Q: The target is the bacterial cysteine-rich CPCC protein: MIKDRIACPCCGFLTLESYGHFDLCEVCFWEDDLLQRVQPDYGGGANVPCLNEARENFRAFGACEREALECVRPPIPEEKGFA

The starting binder is an antibody Fv, with each chain numbered sequentially: VH: DVQLQESGPSLVKPSQTLSLTCSVTGDPSRVRDASWIRKFPGNRLEYMGYVDYLESPSYNPSLKSRISITRDTSKNQYYLDLNSVTTEDTATYYCANHNGEYWGQGTLVTVSA VL: DIVLTQSPATLSVTPGNSVSLSCRASQSANRRVHWYQQKSHESPRLLIKAAKMRLSGIPSRFSGSGSGTDFTLSINSVETEDFGMYFCQQKHQSPLTFGGGTKLEIK

Predicted structure:
Amino acid sequence: MIKDRIACPCCGFLTLESYGHFDLCEVCFWEDDLLQRVQPDYGGGANVPCLNEARENFRAFGACEREALECVRPPIPEEKGFA
Amino acid sequence: DVQLQESGPSLVKPSQTLSLTCSVTGDPSRVRDASWIRKFPGNRLEYMGYVDYLESPSYNPSLKSRISITRDTSKNQYYLDLNSVTTEDTATYYCANHNGEYWGQGTLVTVSA
Amino acid sequence: DIVLTQSPATLSVTPGNSVSLSCRASQSANRRVHWYQQKSHESPRLLIKAAKMRLSGIPSRFSGSGSGTDFTLSINSVETEDFGMYFCQQKHQSPLTFGGGTKLEIK
Repeated sequence: MIKDRIACPCCGFLTLESYGHFDLCEVCFWEDDLLQRVQPDYGGGANVPCLNEARENFRAFGACEREALECVRPPIPEEKGFA
Repeated sequence: DVQLQESGPSLVKPSQTLSLTCSVTGDPSRVRDASWIRKFPGNRLEYMGYVDYLESPSYNPSLKSRISITRDTSKNQYYLDLNSVTTEDTATYYCANHNGEYWGQGTLVTVSA
Repeated sequence: DIVLTQSPATLSVTPGNSVSLSCRASQSANRRVHWYQQKSHESPRLLIKAAKMRLSGIPSRFSGSGSGTDFTLSINSVETEDFGMYFCQQKHQSPLTFGGGTKLEIK
């Protein structure tokens, strides 16, 4: 438990505690920047890619950007909504 | 390629306004916001503030009423105005994109009578 | 404000040896600590973001770790080009703040 986790805007797994506080998703390495979340094409802010790019990147190679590949990990069962 | 370059006066008198420009060249589409950072004598770094792509600024509270950070998107330029300077504002001033990937070379500004 | 305290202030090392640089936050910075290198007469260079993500082009001998209040930059087998200043920065809470720096110098 386990506090209720909420979905990362990039990868969709339940890795964040709350929105708008720059929480880091350990699965895809996205930092939840409010501006980038509400403006998915905004290329400034905490993350190099915009949210739309990061989503494409996660689908293509499993991280919000290539530089994060060494840092990410697979989701755990709680993050998938199992258990 | 992304390049940032600071420009402006190197000497400013006390009580005047320090005005600097950050010009973005190469691939300016890679820089959607900009921050200003300064380095004091003695190697202390201070984050001054930034302006986002909606032209909304965010400032260090220690500089609050003296600072203005603006941009001109058509020129790919960002601006720093610091009012009522004193000798304590002597520093090397840098512009950078907000996530810190690209930095200008820095420009030394001396505030002296 | 989150105050970042870097230690040691100066670290003398013989090339080839490994070192660790400490950055301690006065309150949690979560994982939002970045590490910069600054050599004489150069602008800062971002090495590590979000405590552990090495940027493209940064040698693998650099690594970062930590979360919350204690963060470490490690340099495995220091090379002569690594000497200079190292700063940590937190981006968790406004105002964004830097540590006071660690000078890495040849022993």

What is the site like?

A: It mixes hydrophobic patches, around target Leu35 and Phe29, with acidic residues and a glycine-rich loop following target Tyr42. The heavy chain starts out against target Leu35, Gln39 and that loop. The light chain covers target Phe29 and forms salt bridges with target Glu26, Glu31 and Glu65. All structures and outcomes here are computed predictions, untested by experiment.

Q: Would the binder bind better or worse after heavy-chain Asp33Gln and Tyr53Phe?

A: Better, by prediction, and this candidate becomes the baseline. The old residues hydrogen-bond to target Tyr42 and Gln39, respectively. Both new ones instead rest against target Leu35, with the phenylalanine also reaching Val38, while light-chain Lys49 gains a salt bridge to target Glu31. Shedding a charge and a hydroxyl plausibly suits the hydrophobic helix, though neither replacement can be credited alone.

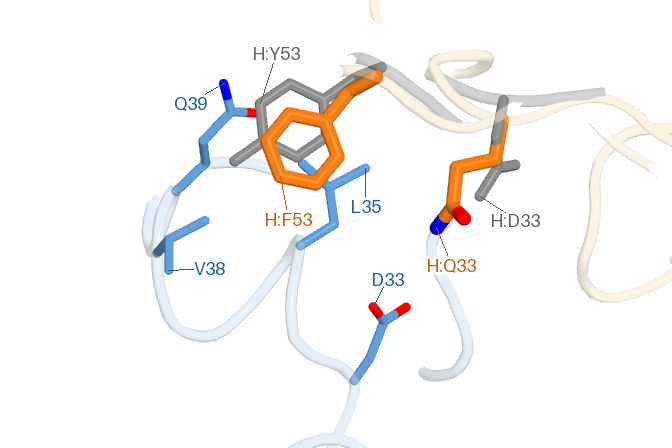
Heavy-chain Tyr53Phe and Asp33Gln, with the old binder laid onto the new pose, showing old side chains in gray, new ones in orange and target Asp33, Leu35, Val38 and Gln39 in blue. These views use one predicted model apiece and draw its polar contacts as dashes; the discussion ignores those that don't recur across predictions.

Q: Do heavy-chain Ser29Asp and Gln33Asn weaken or strengthen the grip?

A: They are predicted to weaken it, so the baseline stays. In CDR-H1, the aspartate loses serine's faint contact with target Tyr42, and the shorter asparagine only grazes target Leu35. Lost reach or added negative charge near an acidic target could be responsible.

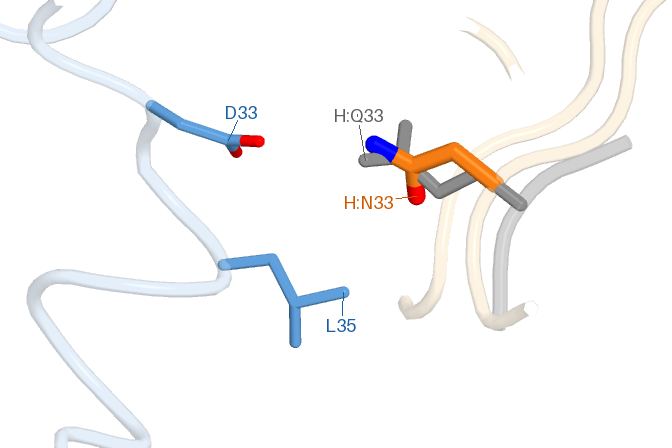
Heavy-chain Gln33Asn beside target Asp33 and Leu35.

Q: Do heavy-chain Asn99Leu with light-chain Lys49Arg and Ser56Thr make the binder stick better?

A: No, predicted binding worsens, and they are dropped. Leucine cannot reproduce asparagine's hydrogen bond to the target Gly45 backbone. Arginine pairs with both target Glu31 and Glu65 but gives up lysine's bond to the Ala46 backbone, while threonine keeps a hydrogen bond to target Glu67. An extra salt bridge may not compensate for releasing the loop.

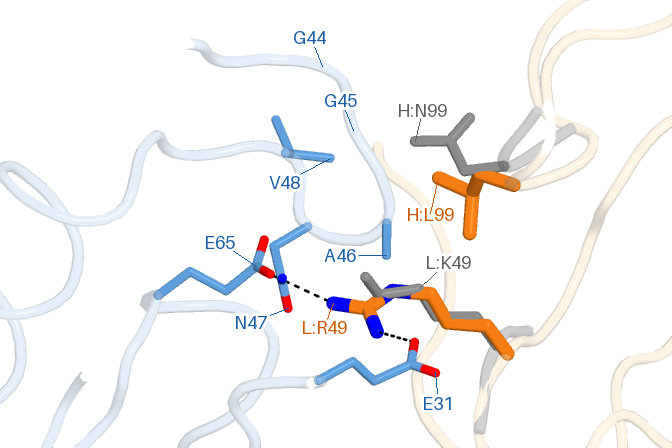
Light-chain Lys49Arg and heavy-chain Asn99Leu near target Glu31, Gly45, Ala46 and Glu65.

Q: How does the candidate with heavy-chain His98Val and light-chain Lys52Leu rank against the baseline?

A: Above it in predicted binding, so both carry forward. Valine in CDR-H3 settles against target Phe22, which histidine hardly reaches. Leucine in CDR-L2 keeps lysine's contacts with target Phe29 and Cys71, minus a backbone hydrogen bond. Both put nonpolar side chains on nonpolar surfaces, a likely reason for their joint gain.

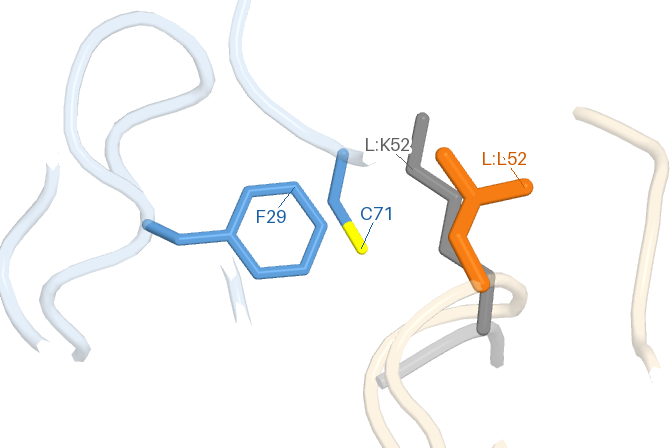
Light-chain Lys52Leu beside target Phe29 and Cys71.

Q: Is binding better or worse after heavy-chain Arg32Lys?

A: Better, the prediction says, and lysine joins the baseline. It preserves arginine's hydrogen bond to target Gln39 and its backbone bond and packing with Tyr42, while adding contact with Leu35. The slimmer tip probably fits more easily between helix and loop.

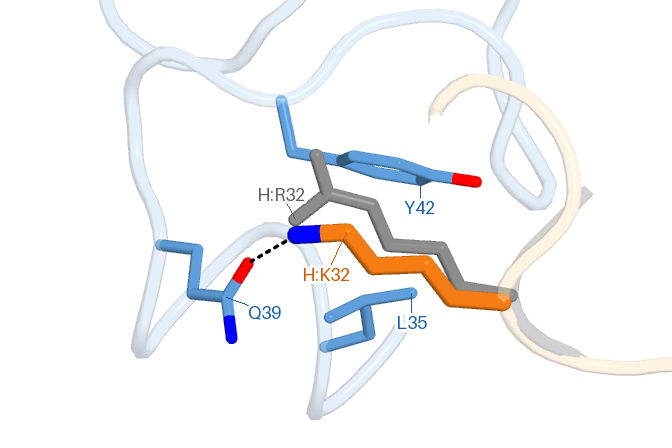
Heavy-chain Arg32Lys among target Leu35, Gln39 and Tyr42.

Q: What does light-chain Met53Val do to the grip?

A: It greatly weakens the predicted grip and is discarded. Methionine spans target Phe29, Glu65, Glu67, Ala68 and Cys71; the shorter valine misses Glu65. Light-chain Lys49 also leaves target Glu31 and the Ala46 backbone for Glu65. That rearrangement might contribute, but the contacts do not establish a cause.

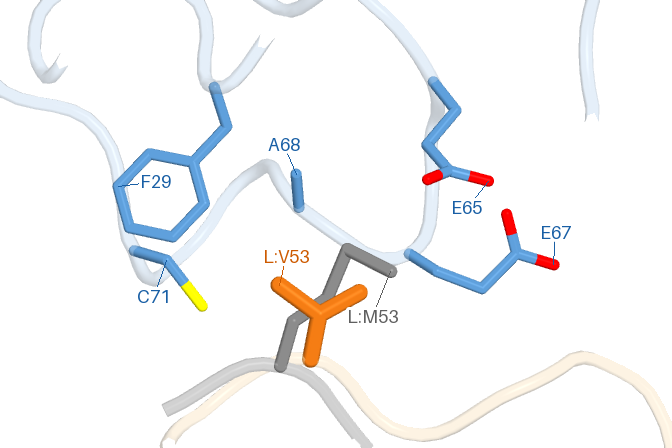
Light-chain Met53Val among target Phe29, Glu65, Glu67, Ala68 and Cys71.

Q: Do heavy-chain Phe53Met and light-chain Ala50Phe improve binding?

A: No, predicted binding stays roughly where it is, and the baseline stands. Methionine retains target Leu35 but loses Leu34 and Val38. The new phenylalanine adds target Glu31 to alanine's contacts with Leu24 and Phe29. Elsewhere, heavy-chain Leu54 picks up target Leu34, while both chains lose packing on target Phe22. Gains and losses may cancel.

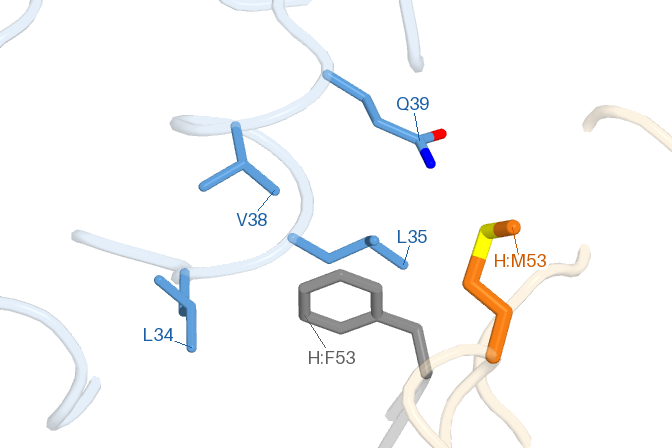
Heavy-chain Phe53Met near target Leu34, Leu35, Val38 and Gln39.

Q: Where does heavy-chain Lys32Tyr rank?

A: Below the baseline in predicted binding, so lysine stays. Tyrosine gains a hydrogen bond to target Asp33 but loses those to Gln39 and Tyr42. Its ring may crowd its neighbours, since heavy-chain Gln33 comes off target Leu35 and heavy-chain Phe53 off target Val38.

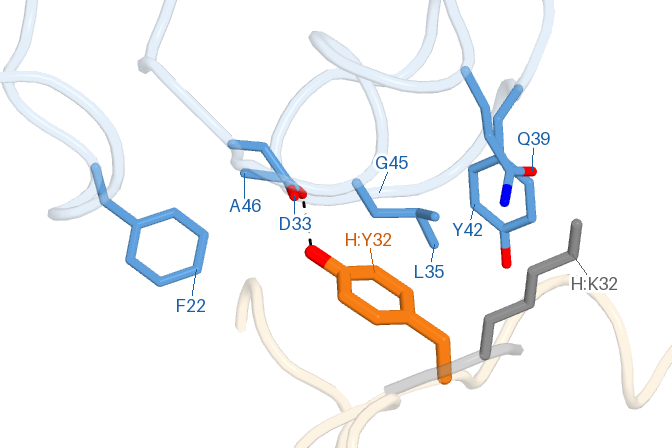
Heavy-chain Lys32Tyr near target Asp33, Leu35, Gln39 and Tyr42.

Q: Would heavy-chain Ser29Lys with light-chain Arg31Leu and Leu55Met bind better or worse?

A: Better, as modelled, and all three enter the baseline. The leucine in CDR-L1 trades arginine's salt bridge with target Glu26 for packing across Leu24, Glu26 and Phe29. The lysine, like serine before it, only brushes target Tyr42, and the methionine gains faint contact with target Val48 and Glu67. Broader hydrophobic coverage is a plausible explanation, though no replacement is isolated.

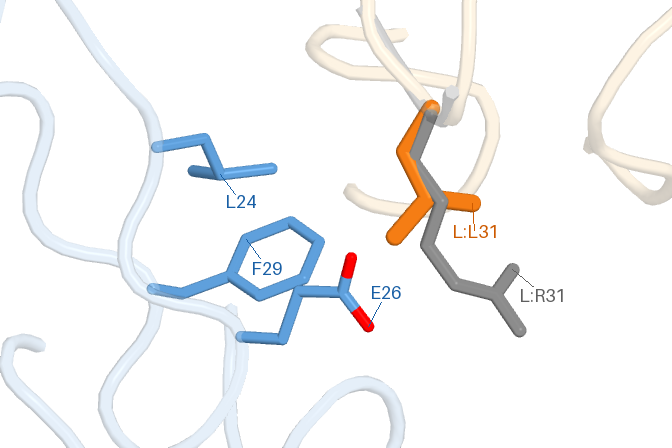
Light-chain Arg31Leu beside target Leu24, Glu26 and Phe29.

Q: Do light-chain Arg32Asn and Arg54Tyr loosen or tighten the hold?

A: They loosen it sharply in the prediction, and neither is kept. Asparagine preserves the bond to the target Phe22 backbone and contact with Leu24, but loses the Glu31 salt bridge. Tyrosine loses a marginal contact with target Glu67. Light-chain Lys91 now pairs with target Glu31, apparently not enough to offset removing two positive charges.

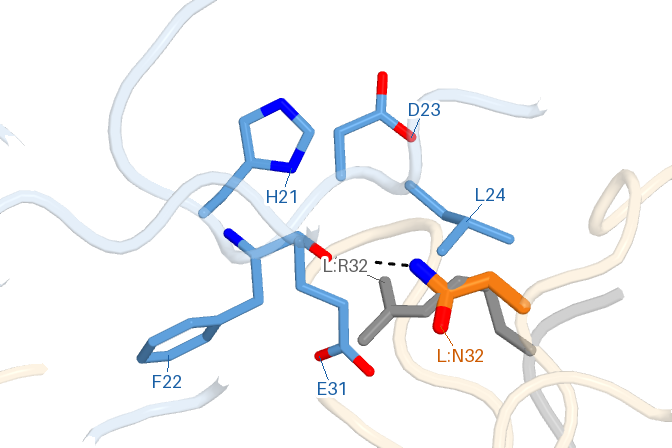
Light-chain Arg32Asn near target Phe22, Leu24 and Glu31.

Q: Does the binder stick better with heavy-chain Lys32Tyr and Phe53Asn plus light-chain Arg54Tyr?

A: No, predicted binding is far worse, leaving the baseline unchanged. The heavy-chain tyrosine again lacks the bond to target Gln39, and the small, polar asparagine gives up phenylalanine's packing on target Leu34, Leu35 and Val38. Light-chain position 54 remains peripheral. Uncovering the hydrophobic helix probably contributes.

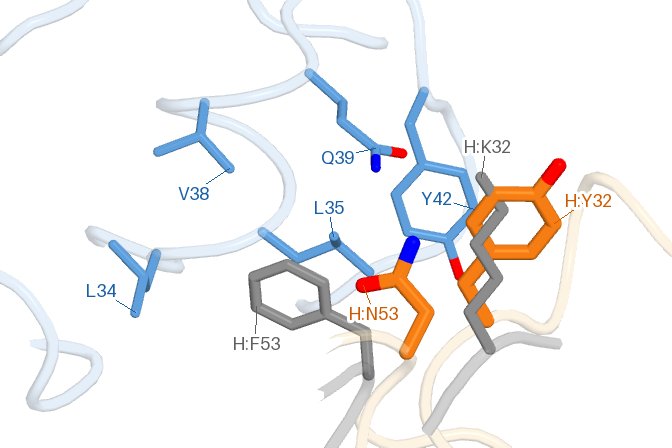
Heavy-chain Lys32Tyr and Phe53Asn near target Leu34, Leu35, Val38, Gln39 and Tyr42.

Q: How does light-chain Arg32Val compare with the baseline?

A: It falls below in predicted binding and is set aside. Valine just brushes target Leu24, losing both the Phe22 backbone bond and the Glu31 salt bridge, although light-chain Lys91 again steps in. This lone replacement suggests that arginine's reach and charge matter here.

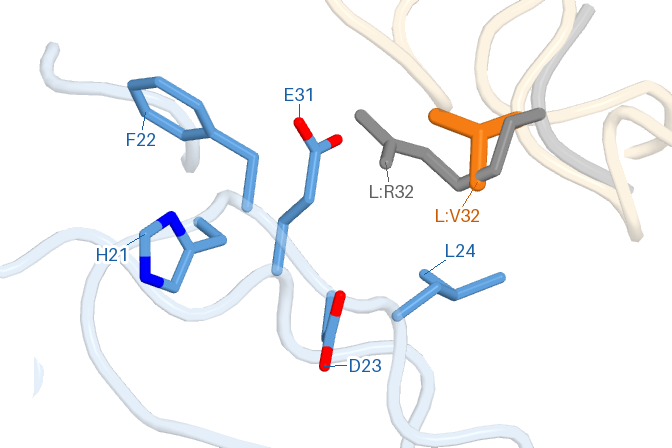
Light-chain Arg32Val near target Phe22, Leu24 and Glu31.

Q: Is binding better or worse with heavy-chain Arg30Leu and light-chain Leu52Tyr and Ser56Tyr?

A: Far worse, by prediction, so the baseline holds. Heavy-chain position 30 keeps its backbone bond to target Tyr42, and light-chain position 56 still touches target Glu67. Light-chain Tyr52 retains target Cys71 but loses Phe29. Added bulk or lost charge may matter, but these small contact changes hardly explain the drop.

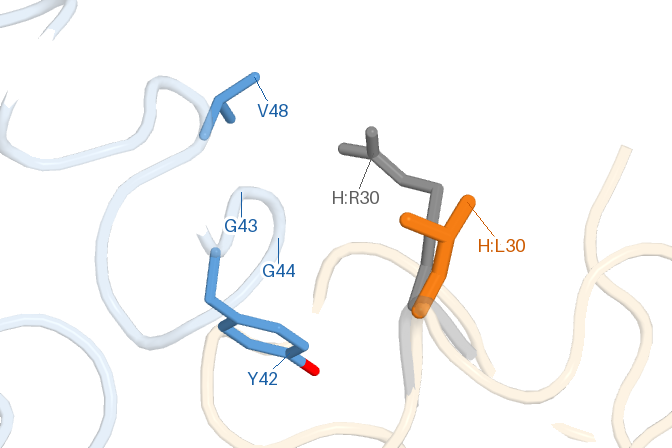
Heavy-chain Arg30Leu near target Tyr42, Gly43, Gly44 and Val48.

Q: Do heavy-chain Phe53His and light-chain Lys49His and Leu52Tyr weaken or strengthen the grip?

A: The predicted grip is much weaker, and they are rejected. The originals cover the target Leu35 patch, Glu31 and Phe29, respectively, so several anchors change at once. The model cannot place this candidate reliably, leaving its new contacts unknown.

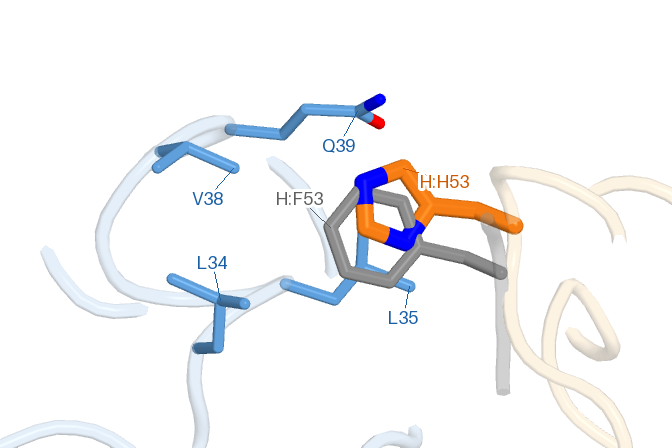
Heavy-chain Phe53His with target Leu34, Leu35, Val38 and Gln39.

Q: Do heavy-chain Phe53Leu and light-chain Met53Val help the binder stick?

A: No, expected binding is about the same, and the baseline remains. Leucine keeps only target Leu35, while valine again misses target Glu65 and light-chain Lys49 loses the target Ala46 backbone. Heavy-chain Gln33 gains a hydrogen bond to target Tyr42. Valine's earlier penalty evidently depends on context, whether the accompanying leucine or the newer baseline; the contacts do not explain the difference.

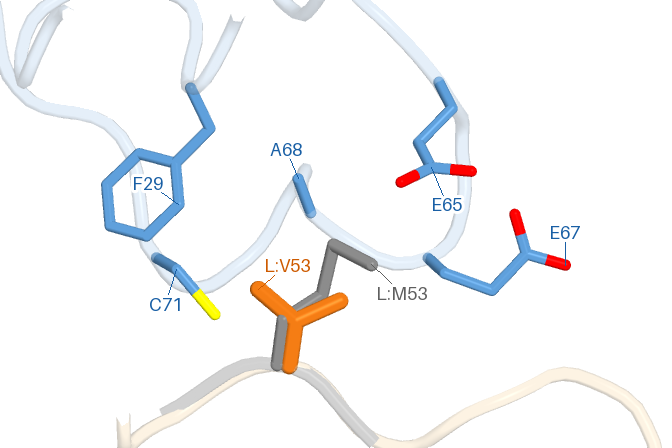
Light-chain Met53Val with target Phe29, Glu65, Glu67, Ala68 and Cys71.

Q: Where do heavy-chain Asn99Gln and light-chain Arg32Tyr and Met53Tyr place the candidate?

A: Far below the baseline in predicted binding, so none is retained. They alter the residues holding the target Gly45 backbone, Glu31 and the surface around Ala68. Lost charge and extra bulk are possible causes, but no dependable binding arrangement emerges to distinguish them.

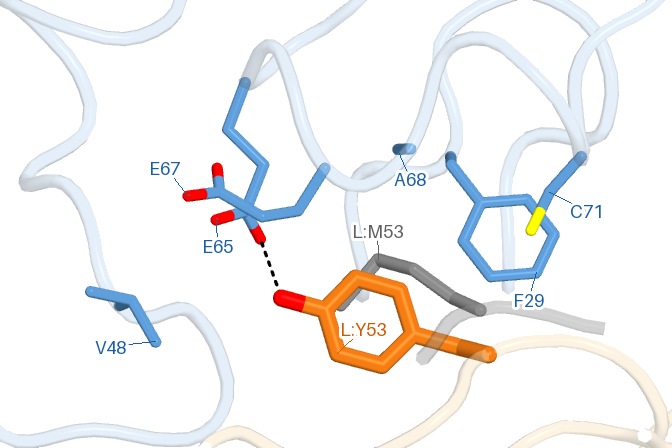
Light-chain Met53Tyr with target Phe29, Glu65, Glu67, Ala68 and Cys71.

Q: Would heavy-chain Gln33Asn with light-chain Arg54Ser bind better or worse?

A: Worse, as computed, and the baseline is kept. Glutamine hydrogen-bonds to target Asp33 and lies against Leu35, while asparagine scarcely reaches either. Serine, like arginine, only skims target Glu67. This echoes the earlier asparagine candidate, although both also make the binder less positive.

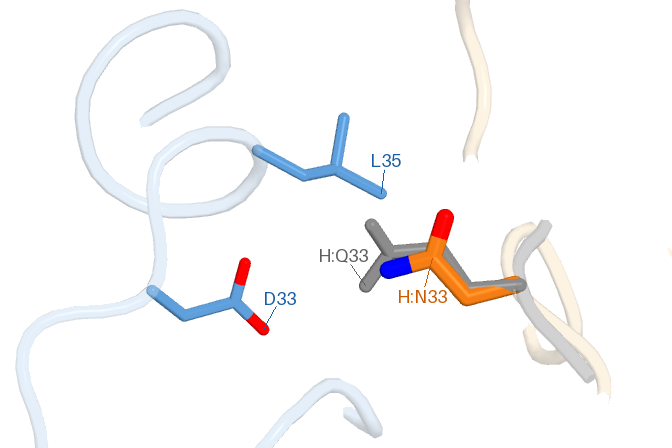
Heavy-chain Gln33Asn next to target Asp33 and Leu35.

Q: What happens to the grip with heavy-chain Asn99Gly and light-chain Met53Ile?

A: It is predicted to weaken greatly, and neither is adopted. Glycine forfeits the hydrogen bond to the target Gly45 backbone, and isoleucine loses target Glu65 and Cys71. Light-chain Lys49 also lets go of the target Ala46 backbone. Releasing the loop while thinning the nearby packing may explain the fall.

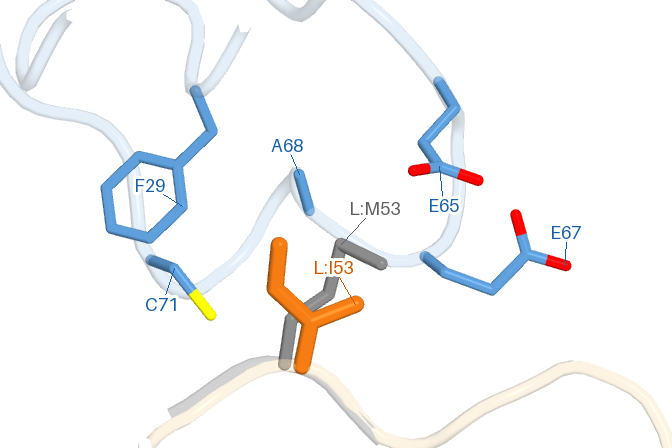
Light-chain Met53Ile among target Phe29, Glu65, Glu67, Ala68 and Cys71.

Q: Which design is best overall?

A: The one combining heavy-chain Ser29Lys, Arg32Lys, Asp33Gln, Tyr53Phe and His98Val with light-chain Arg31Leu, Lys52Leu and Leu55Met. It has a confidently modelled interface and far better predicted binding than the start: VH: DVQLQESGPSLVKPSQTLSLTCSVTGDPKRVKQASWIRKFPGNRLEYMGYVDFLESPSYNPSLKSRISITRDTSKNQYYLDLNSVTTEDTATYYCANVNGEYWGQGTLVTVSA VL: DIVLTQSPATLSVTPGNSVSLSCRASQSANLRVHWYQQKSHESPRLLIKAALMRMSGIPSRFSGSGSGTDFTLSINSVETEDFGMYFCQQKHQSPLTFGGGTKLEIK

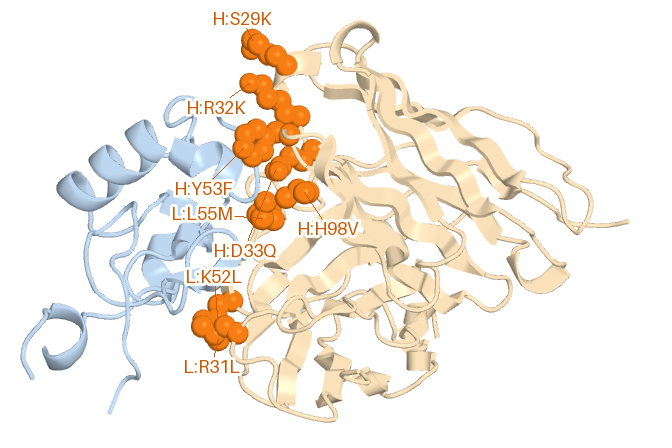
The final complex, with the target pale blue, the binder pale orange and side chains that differ from the start as orange spheres.

Q: What does this target want from a binder?

A: The predictions favor nonpolar side chains on its hydrophobic patches: heavy-chain Phe53 on target Leu34, Leu35 and Val38, heavy-chain Val98 on target Phe22, and light-chain Leu31, Leu52 and Met53 around target Phe29. Methionine or leucine at heavy-chain 53 is tolerated in particular combinations.

They also favor well-placed polar anchors. Light-chain Arg32 and Lys49 supply positive charge to target Glu31. Heavy-chain Lys32 reaches target Gln39 and Tyr42, heavy-chain Gln33 spans target Asp33 and Leu35, and heavy-chain Asn99 and light-chain Lys49 hydrogen-bond to the backbone of the target's glycine-rich loop.

They argue against tyrosine at heavy-chain 32 and valine at light-chain 32, and show that valine at light-chain 53 is risky. On evidence from combined replacements only, they also discourage shortening heavy-chain Gln33, replacing heavy-chain Asn99 or light-chain Arg54, polar residues at heavy-chain 53, and tyrosine at light-chain 52.